Side-chain substitutions in a minibinder against a barstar family protein

The target is a barstar family protein from Gammaproteobacteria.

Target sequence: MNKYTIDCVDFETELDFWNGYLAIVEPDGSEFFGKNLDAFWDALSAGGPGYPGDESSVIEVVNTETIRRFRDGNFYRALIKVAEDLNSEPFSSVRLVIR

Starting minibinder sequence: SRKLTREEMKEALEILREFREEYERKGGIEGMSEEELERAFEAYGRVWEALRNDPEFKKMDESDVEELVEIFDLMAYVRRRHREKKKRQ

The two are predicted to dock like this:
Amino acid sequence: MNKYTIDCVDFETELDFWNGYLAIVEPDGSEFFGKNLDAFWDALSAGGPGYPGDESSVIEVVNTETIRRFRDGNFYRALIKVAEDLNSEPFSSVRLVIR
Amino acid sequence: SRKLTREEMKEALEILREFREEYERKGGIEGMSEEELERAFEAYGRVWEALRNDPEFKKMDESDVEELVEIFDLMAYVRRRHREKKKRQ
Repeated sequence: MNKYTIDCVDFETELDFWNGYLAIVEPDGSEFFGKNLDAFWDALSAGGPGYPGDESSVIEVVNTETIRRFRDGNFYRALIKVAEDLNSEPFSSVRLVIR
Repeated sequence: SRKLTREEMKEALEILREFREEYERKGGIEGMSEEELERAFEAYGRVWEALRNDPEFKKMDESDVEELVEIFDLMAYVRRRHREKKKRQ
């Protein structure tokens, strides 16, 4: 099992979040990853570009006060939705934990 | 994972380009059949698998990479919306 921590403390834009993910996880297909929540869902749930790999993974996202302002809160709400959908899948190899 | 031949890769990419054109022409997936969607999803998986597992396909120029990113982004969007639509039914 791989454990990754994405620390949002210095993030000012959505792009900072995506580049933070790519830098920490170093997933397959970084150059083909769309850097948006649909691409993120596809990578984590279906193994699309940006997928963290075949070994089970837990991705923790911490210090999220900074990203809660993106899109008037809609980015954070959508990120939570992705986490909930992933964690509800009994055979998912990836968990997303938002703190 | 099995390596794709260059011809198989070209065939899969052609399917995705045709899908993108159809998507743009129809303004969405509303008028597409399940067969059209599954064919595109299968092609998406084959192209991604080839790029992931075969360094030969990673020798693409910058414009080809940009095209693939746009196509993959469309496919991720379409697959998620298709899943959401099926869950509502």

All structures here are predicted, and the binding outcomes are computed from their interfaces, not measured.

The first variant has methionine in place of the binder's Phe72, a helix 3 residue that rests against target Phe32 and Pro49. With methionine there, the target is predicted to be engaged less well than by the parent, meaning the best design so far, here the starting sequence. Met72 still reaches Pro49 but loses Phe32, suggesting that a flexible chain fills this hydrophobic site less well than a ring.

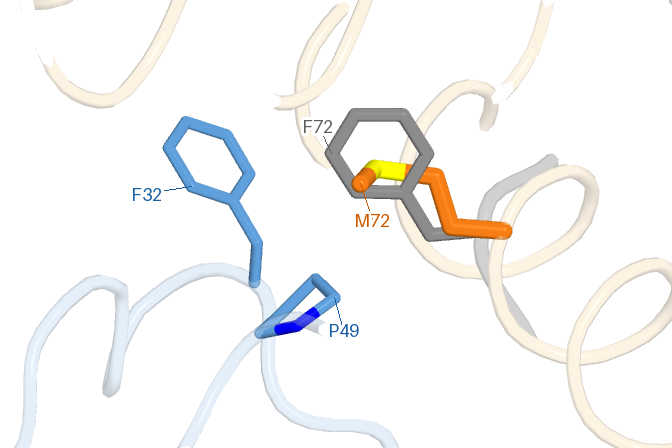
Methionine (orange) in place of binder Phe72 (gray), with target Phe32 and Pro49 in blue. In every panel, a dashed line is a polar contact in that particular model; the discussion ignores those that don't recur across predictions.

Further along helix 3, binder Arg79 forms a salt bridge with target Asp42. The predicted binding outcome for tryptophan in its place, relative to the parent, is a loss. Trp79 lies against target Asp42 and Ala46 and hydrogen bonds to Ser45, while binder Ala76 and Arg83 also gain contacts. These additions apparently cannot repay the missing charge pair.

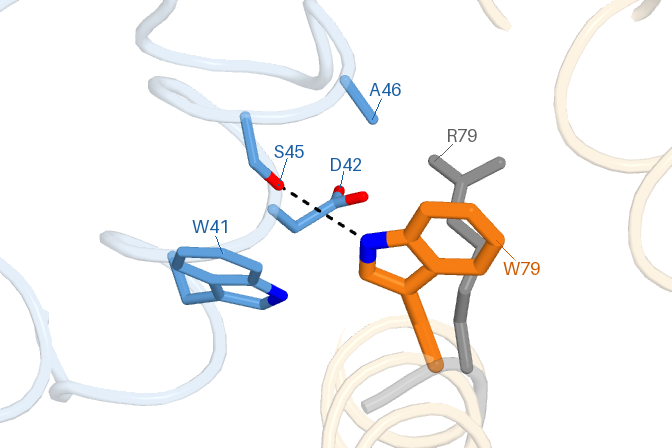
Tryptophan in place of binder Arg79, with target Trp41, Asp42, Ser45 and Ala46.

Glutamate in place of Arg79 reverses the charge facing target Asp42. The modelled complex binds far less tightly than that of the parent. Glu79 puts its carboxylate close to the aspartate, so an attraction has probably become a repulsion.

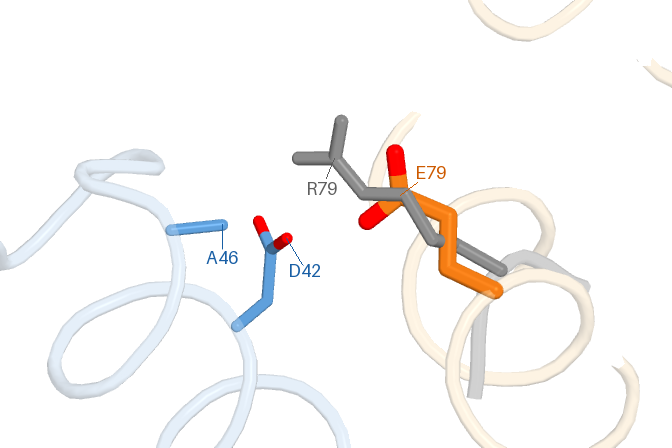
Glutamate in place of binder Arg79, with target Asp42 and Ala46.

On helix 2, binder Tyr44 hydrogen bonds to target Asp42 and leans on both it and Pro49. The computed outcome of histidine in its place is a loss of binding. His44 only grazes Asp42, although binder Ala76 and Arg83 again pick up contacts. The shorter side chain likely cannot reach the spot held by the tyrosine hydroxyl.

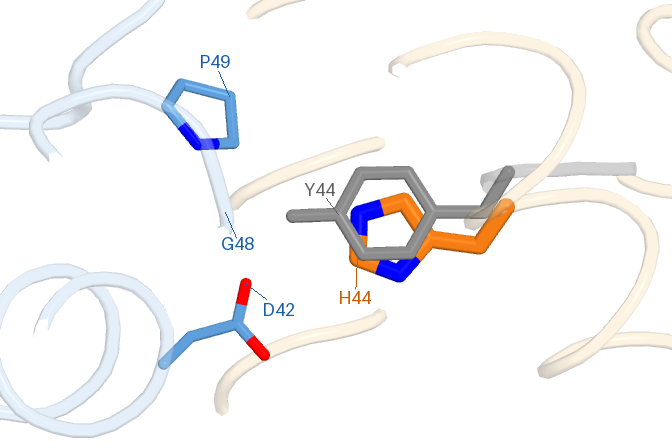
Histidine in place of binder Tyr44, with target Asp42, Gly48 and Pro49.

One turn along, binder Trp48 covers the target loop residues Asp28, Gly29, Gly48 and Pro49 and hydrogen bonds to the backbone of Gly47. Incorporating alanine in its place is expected to reduce affinity sharply. Ala48 scarcely meets the target, and a new hydrogen bond from binder Arg52 to target Gly47 does not compensate. Glycines leave backbone exposed, which probably suits a broad, flat ring far better than a methyl group.

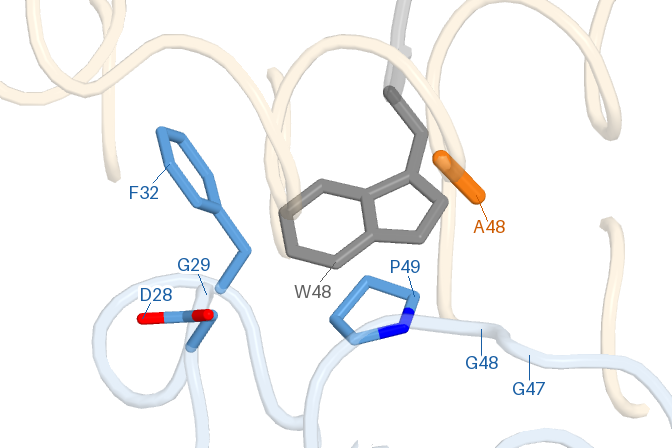
Alanine in place of binder Trp48, with target Asp28, Gly29, Gly47, Gly48 and Pro49.

The next variant offers those same loops asparagine in place of Trp48. With this substitution, predicted engagement of the target is poorer than the parent's. Asn48 makes only glancing contacts, and binder Tyr44 loses target Pro49, though binder Arg52 and Arg79 gain hydrogen bonds. The penalty is smaller than with alanine, but an amide seems unable to replace the packing of the indole ring.

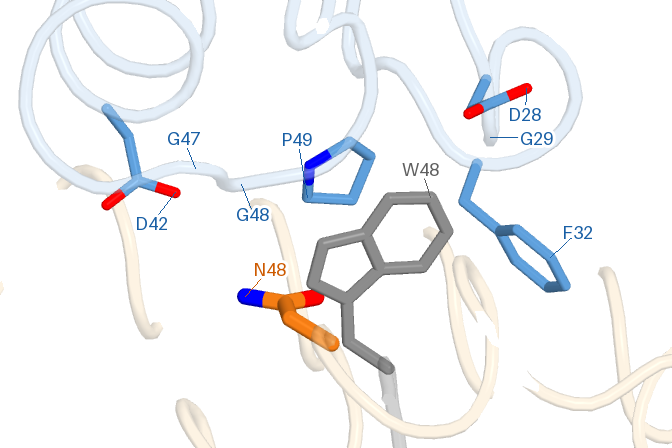
Asparagine in place of binder Trp48, with target Asp42, Gly47, Gly48 and Pro49.

Binder Arg52, also on helix 2, forms salt bridges with target Asp28 and Asp54 and lies against Asp28 and Tyr51. For alanine in its place, the computed result against the parent is a loss. Ala52 has no lasting contact with the target, presumably because it lacks both the length and the charge to meet these acids.

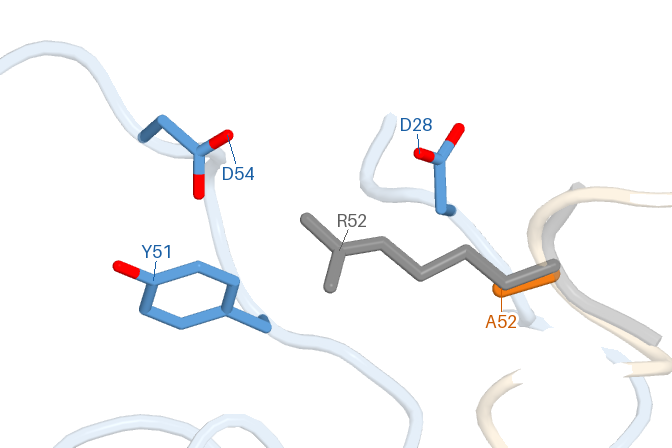
Alanine in place of binder Arg52, with target Asp28, Tyr51 and Asp54.

Back on helix 3, histidine goes in place of Arg81, which pairs with target Asp38. This variant is predicted to bind less tightly than the parent. His81 finds no stable partner, and neighboring binder Arg80 also loses its salt bridge to Asp38. Histidine is short and mostly uncharged at neutral pH, which likely makes it a poor match for this carboxylate.

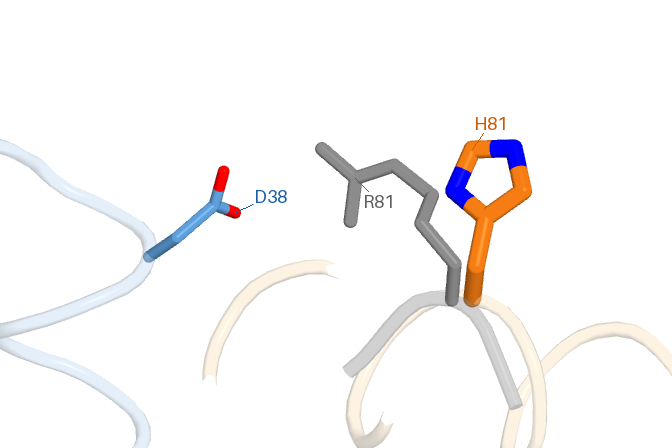
Histidine in place of binder Arg81, with target Asp38.

Binder Arg80 itself bridges to target Asp38 and rests on Trp41. The predicted outcome of lysine in its place is weaker binding. Lys80 keeps both the salt bridge and the packing, so the contacts do not explain the difference.

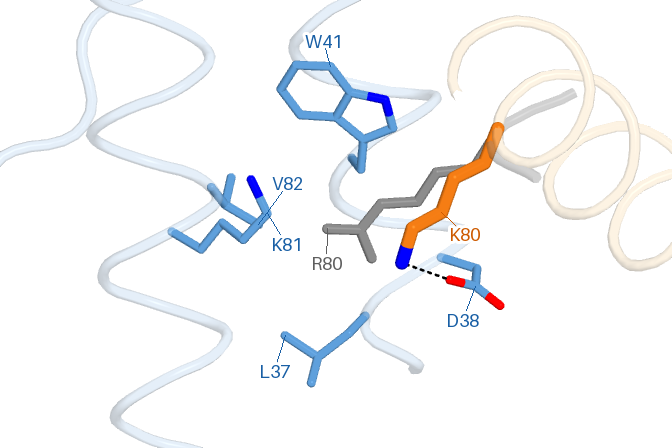
Lysine in place of binder Arg80, with target Asp38 and Trp41 among the residues drawn.

Threonine in place of Arg80 changes the same partner of target Asp38 and Trp41. Incorporating it is expected to lower affinity. Thr80 still touches Trp41 but cannot form the salt bridge, while binder Arg83 gains a hydrogen bond to target Ser45. Lost charge may contribute, but the lysine result suggests that something more particular to arginine, perhaps its reach or flat guanidinium group, also matters.

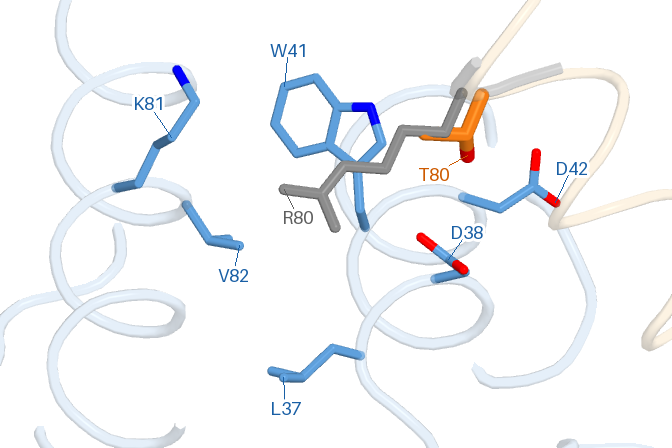
Threonine in place of binder Arg80, with target Asp38, Trp41 and Asp42.

Binder Leu51, on helix 2, sits against target Phe32. With tryptophan in its place, the target is modelled as less well engaged than by the parent. Trp51 retains Phe32 and adds target Gly29 and Glu31, so the contacts alone do not account for the loss. The bulky ring may fit awkwardly where leucine sits easily.

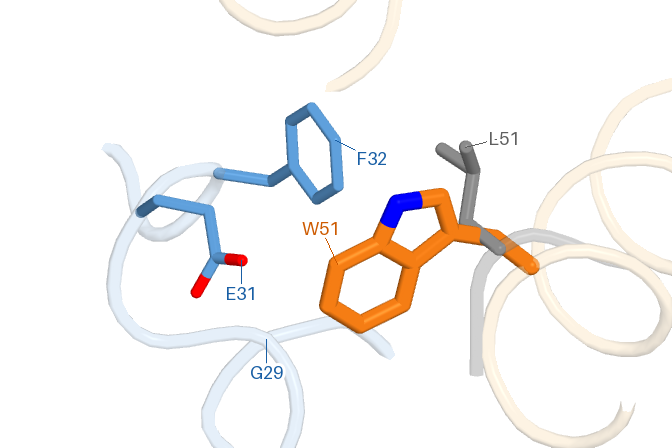
Tryptophan in place of binder Leu51, with target Gly29, Glu31 and Phe32.

Next comes proline in place of Arg79, the salt bridge partner of target Asp42. Compared with the parent, the predicted binding outcome is a large loss. Pro79 makes no consistent contact with the target. Besides removing the charge, proline lacks a backbone amide hydrogen and may disturb helix 3.

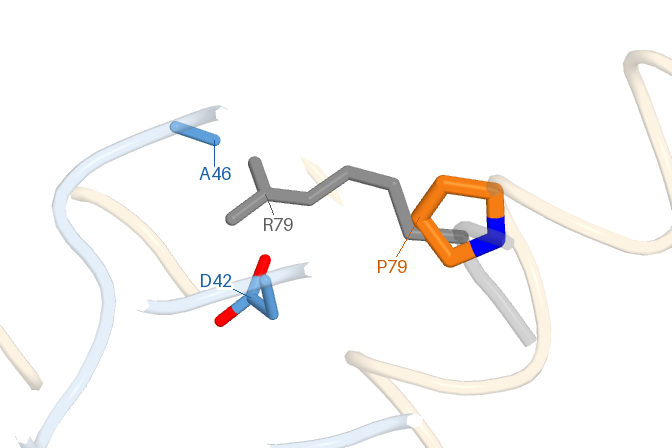
Proline in place of binder Arg79, with target Asp42 and Ala46.

Valine in place of Phe72 returns to the site against target Phe32 and Pro49. The resulting complex is computed to bind much less tightly than that of the parent. Val72 touches only Pro49, and binder Tyr44 loses its own contact with that proline. Like methionine, valine misses Phe32, and its small size and lower helix propensity may explain the heavier penalty.

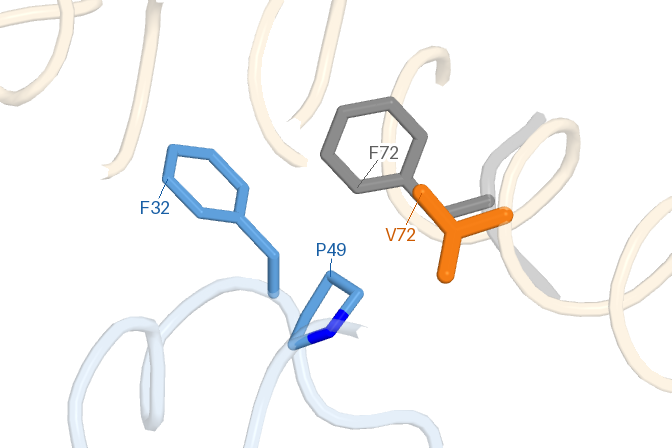
Valine in place of binder Phe72, with target Phe32 and Pro49.

Binder Lys58 lies in the loop between helices 2 and 3, without a regular partner on the target. The predicted outcome of arginine in its place is a gain in binding, and this variant becomes the parent. Arg58 forms salt bridges with target Asp28 and Glu31, and binder Arg83 gains one with target Asp85. Since the charge is unchanged, the benefit probably comes from arginine's longer reach and its ability to hydrogen bond in several directions.

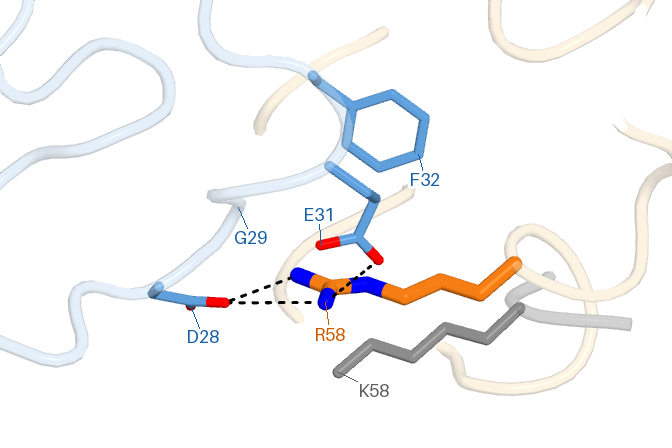
Arginine in place of binder Lys58, with target Asp28, Gly29, Glu31 and Phe32.

In this parent, binder Trp48 touches target Tyr51 as well as its earlier loop partners. Incorporating histidine in its place is expected to reduce affinity greatly. His48 lies against target Gly47, Gly48 and Pro49 but gives up Asp28, Gly29, Tyr51 and the backbone hydrogen bond. Binder Met60 also parts from target Phe32. The smaller ring apparently cannot span both loops.

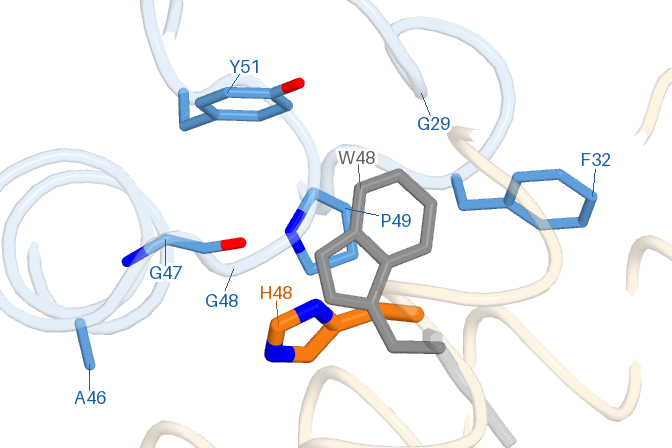
Histidine in place of binder Trp48, with target Gly29, Gly47, Gly48, Pro49 and Tyr51.

Late in helix 3, binder Arg83 rests on target Trp41 and Asp85, bridges to Asp85 and Glu89, and hydrogen bonds to Ser88. With phenylalanine in its place, the target is predicted to be engaged better than by the parent, and the substitution is carried forward alongside Arg58. Phe83 keeps the packing on Trp41 and Asp85. Among other shifts, binder Lys87 now pairs with target Asp85, and binder Arg80 moves its salt bridge from Asp38 to Asp85. An aromatic ring may suit Trp41 better while these neighbors satisfy the acid.

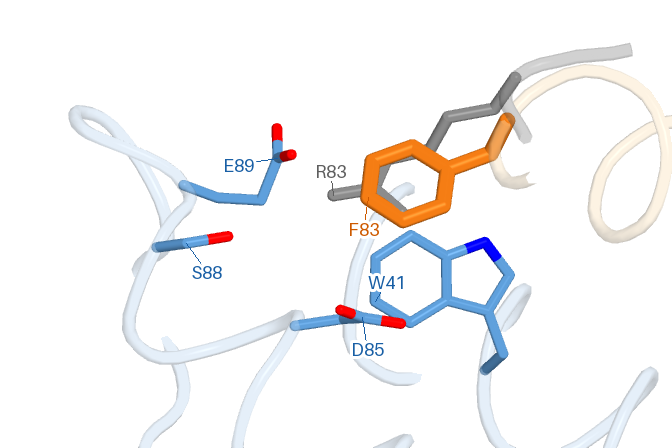
Phenylalanine in place of binder Arg83, with target Trp41, Asp85, Ser88 and Glu89.

Binder Arg80 now lies against target Asp38 and Trp41 while pairing with Asp85. For asparagine in its place, the computed binding outcome relative to the new parent is a large loss. Asn80 keeps Trp41 and hydrogen bonds to Asp38, but both it and binder Phe83 are out of contact with Asp85. Binder Glu84 pairs with target Lys81 yet also comes close to Asp85, so removing arginine may leave a repulsion poorly offset.

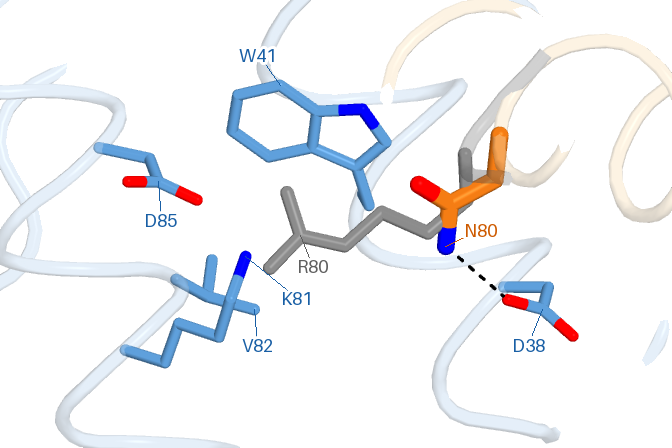
Asparagine in place of binder Arg80, with target Asp38, Trp41, Lys81 and Asp85.

Tyrosine in place of Trp48 changes the ring that spans the target loops and bonds to the Gly47 backbone. The complex is predicted to bind less tightly than that of the parent. Tyr48 covers target Gly29, Gly48 and Pro49 and bonds to the Asp28 backbone instead. Both it and binder Arg52 lose target Tyr51, and binder Arg58 loses its bridge to Asp28. Even a large aromatic substitute seems unable to reproduce the fit of the indole.

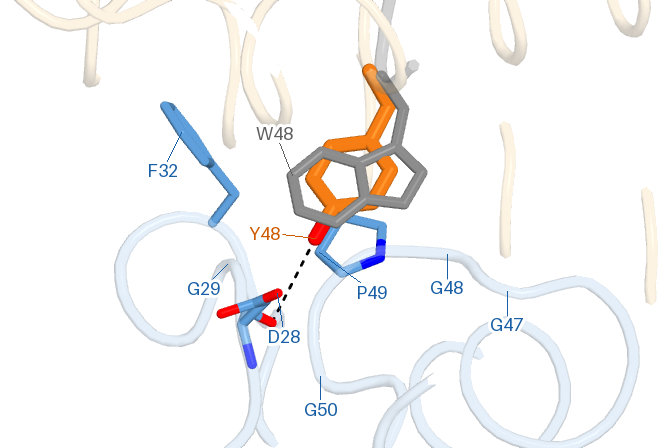
Tyrosine in place of binder Trp48, with target Asp28, Gly29, Gly47, Gly48 and Pro49.

The best design overall carries arginine in place of Lys58 and phenylalanine in place of Arg83. It is predicted to bind far better than the starting design, and its interface is modelled with confidence.

Final sequence: SRKLTREEMKEALEILREFREEYERKGGIEGMSEEELERAFEAYGRVWEALRNDPEFRKMDESDVEELVEIFDLMAYVRRRHFEKKKRQ

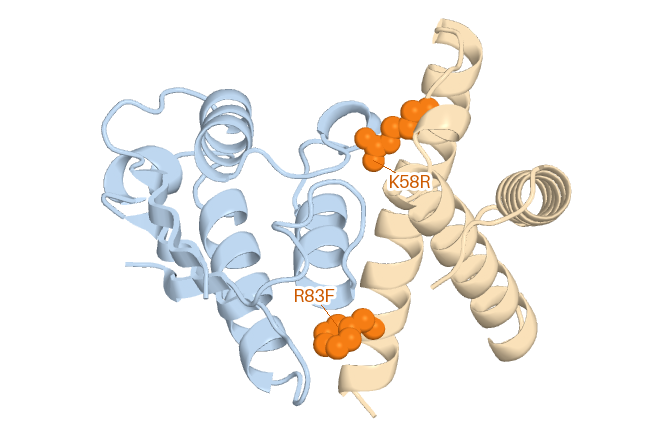
The final complex, with the target pale blue, the binder pale orange, and binder Arg58 and Phe83 as orange spheres.

The predictions favor a binder that combines aromatic packing with well-placed positive charge. They prefer tryptophan at binder position 48 across the target's glycine-rich loops, tyrosine at 44 reaching target Asp42, phenylalanine at 72 against target Phe32 and Pro49, and phenylalanine at 83 beside target Trp41. Leucine is preferred to tryptophan at 51. Arginine is favored at 58 for target Asp28 and Glu31, at 79 for Asp42, at 80 for Trp41 and its nearby acids, and at 81 for Asp38. It also beats alanine at 52, although in the final design that arginine only rests on target Tyr51.

The changes to avoid, by these predictions, are shrinking the aromatic residues at 44, 48 and 72, putting an acid or proline at 79, and exchanging the favored arginines for short side chains or, at 58 and 80, even for lysine.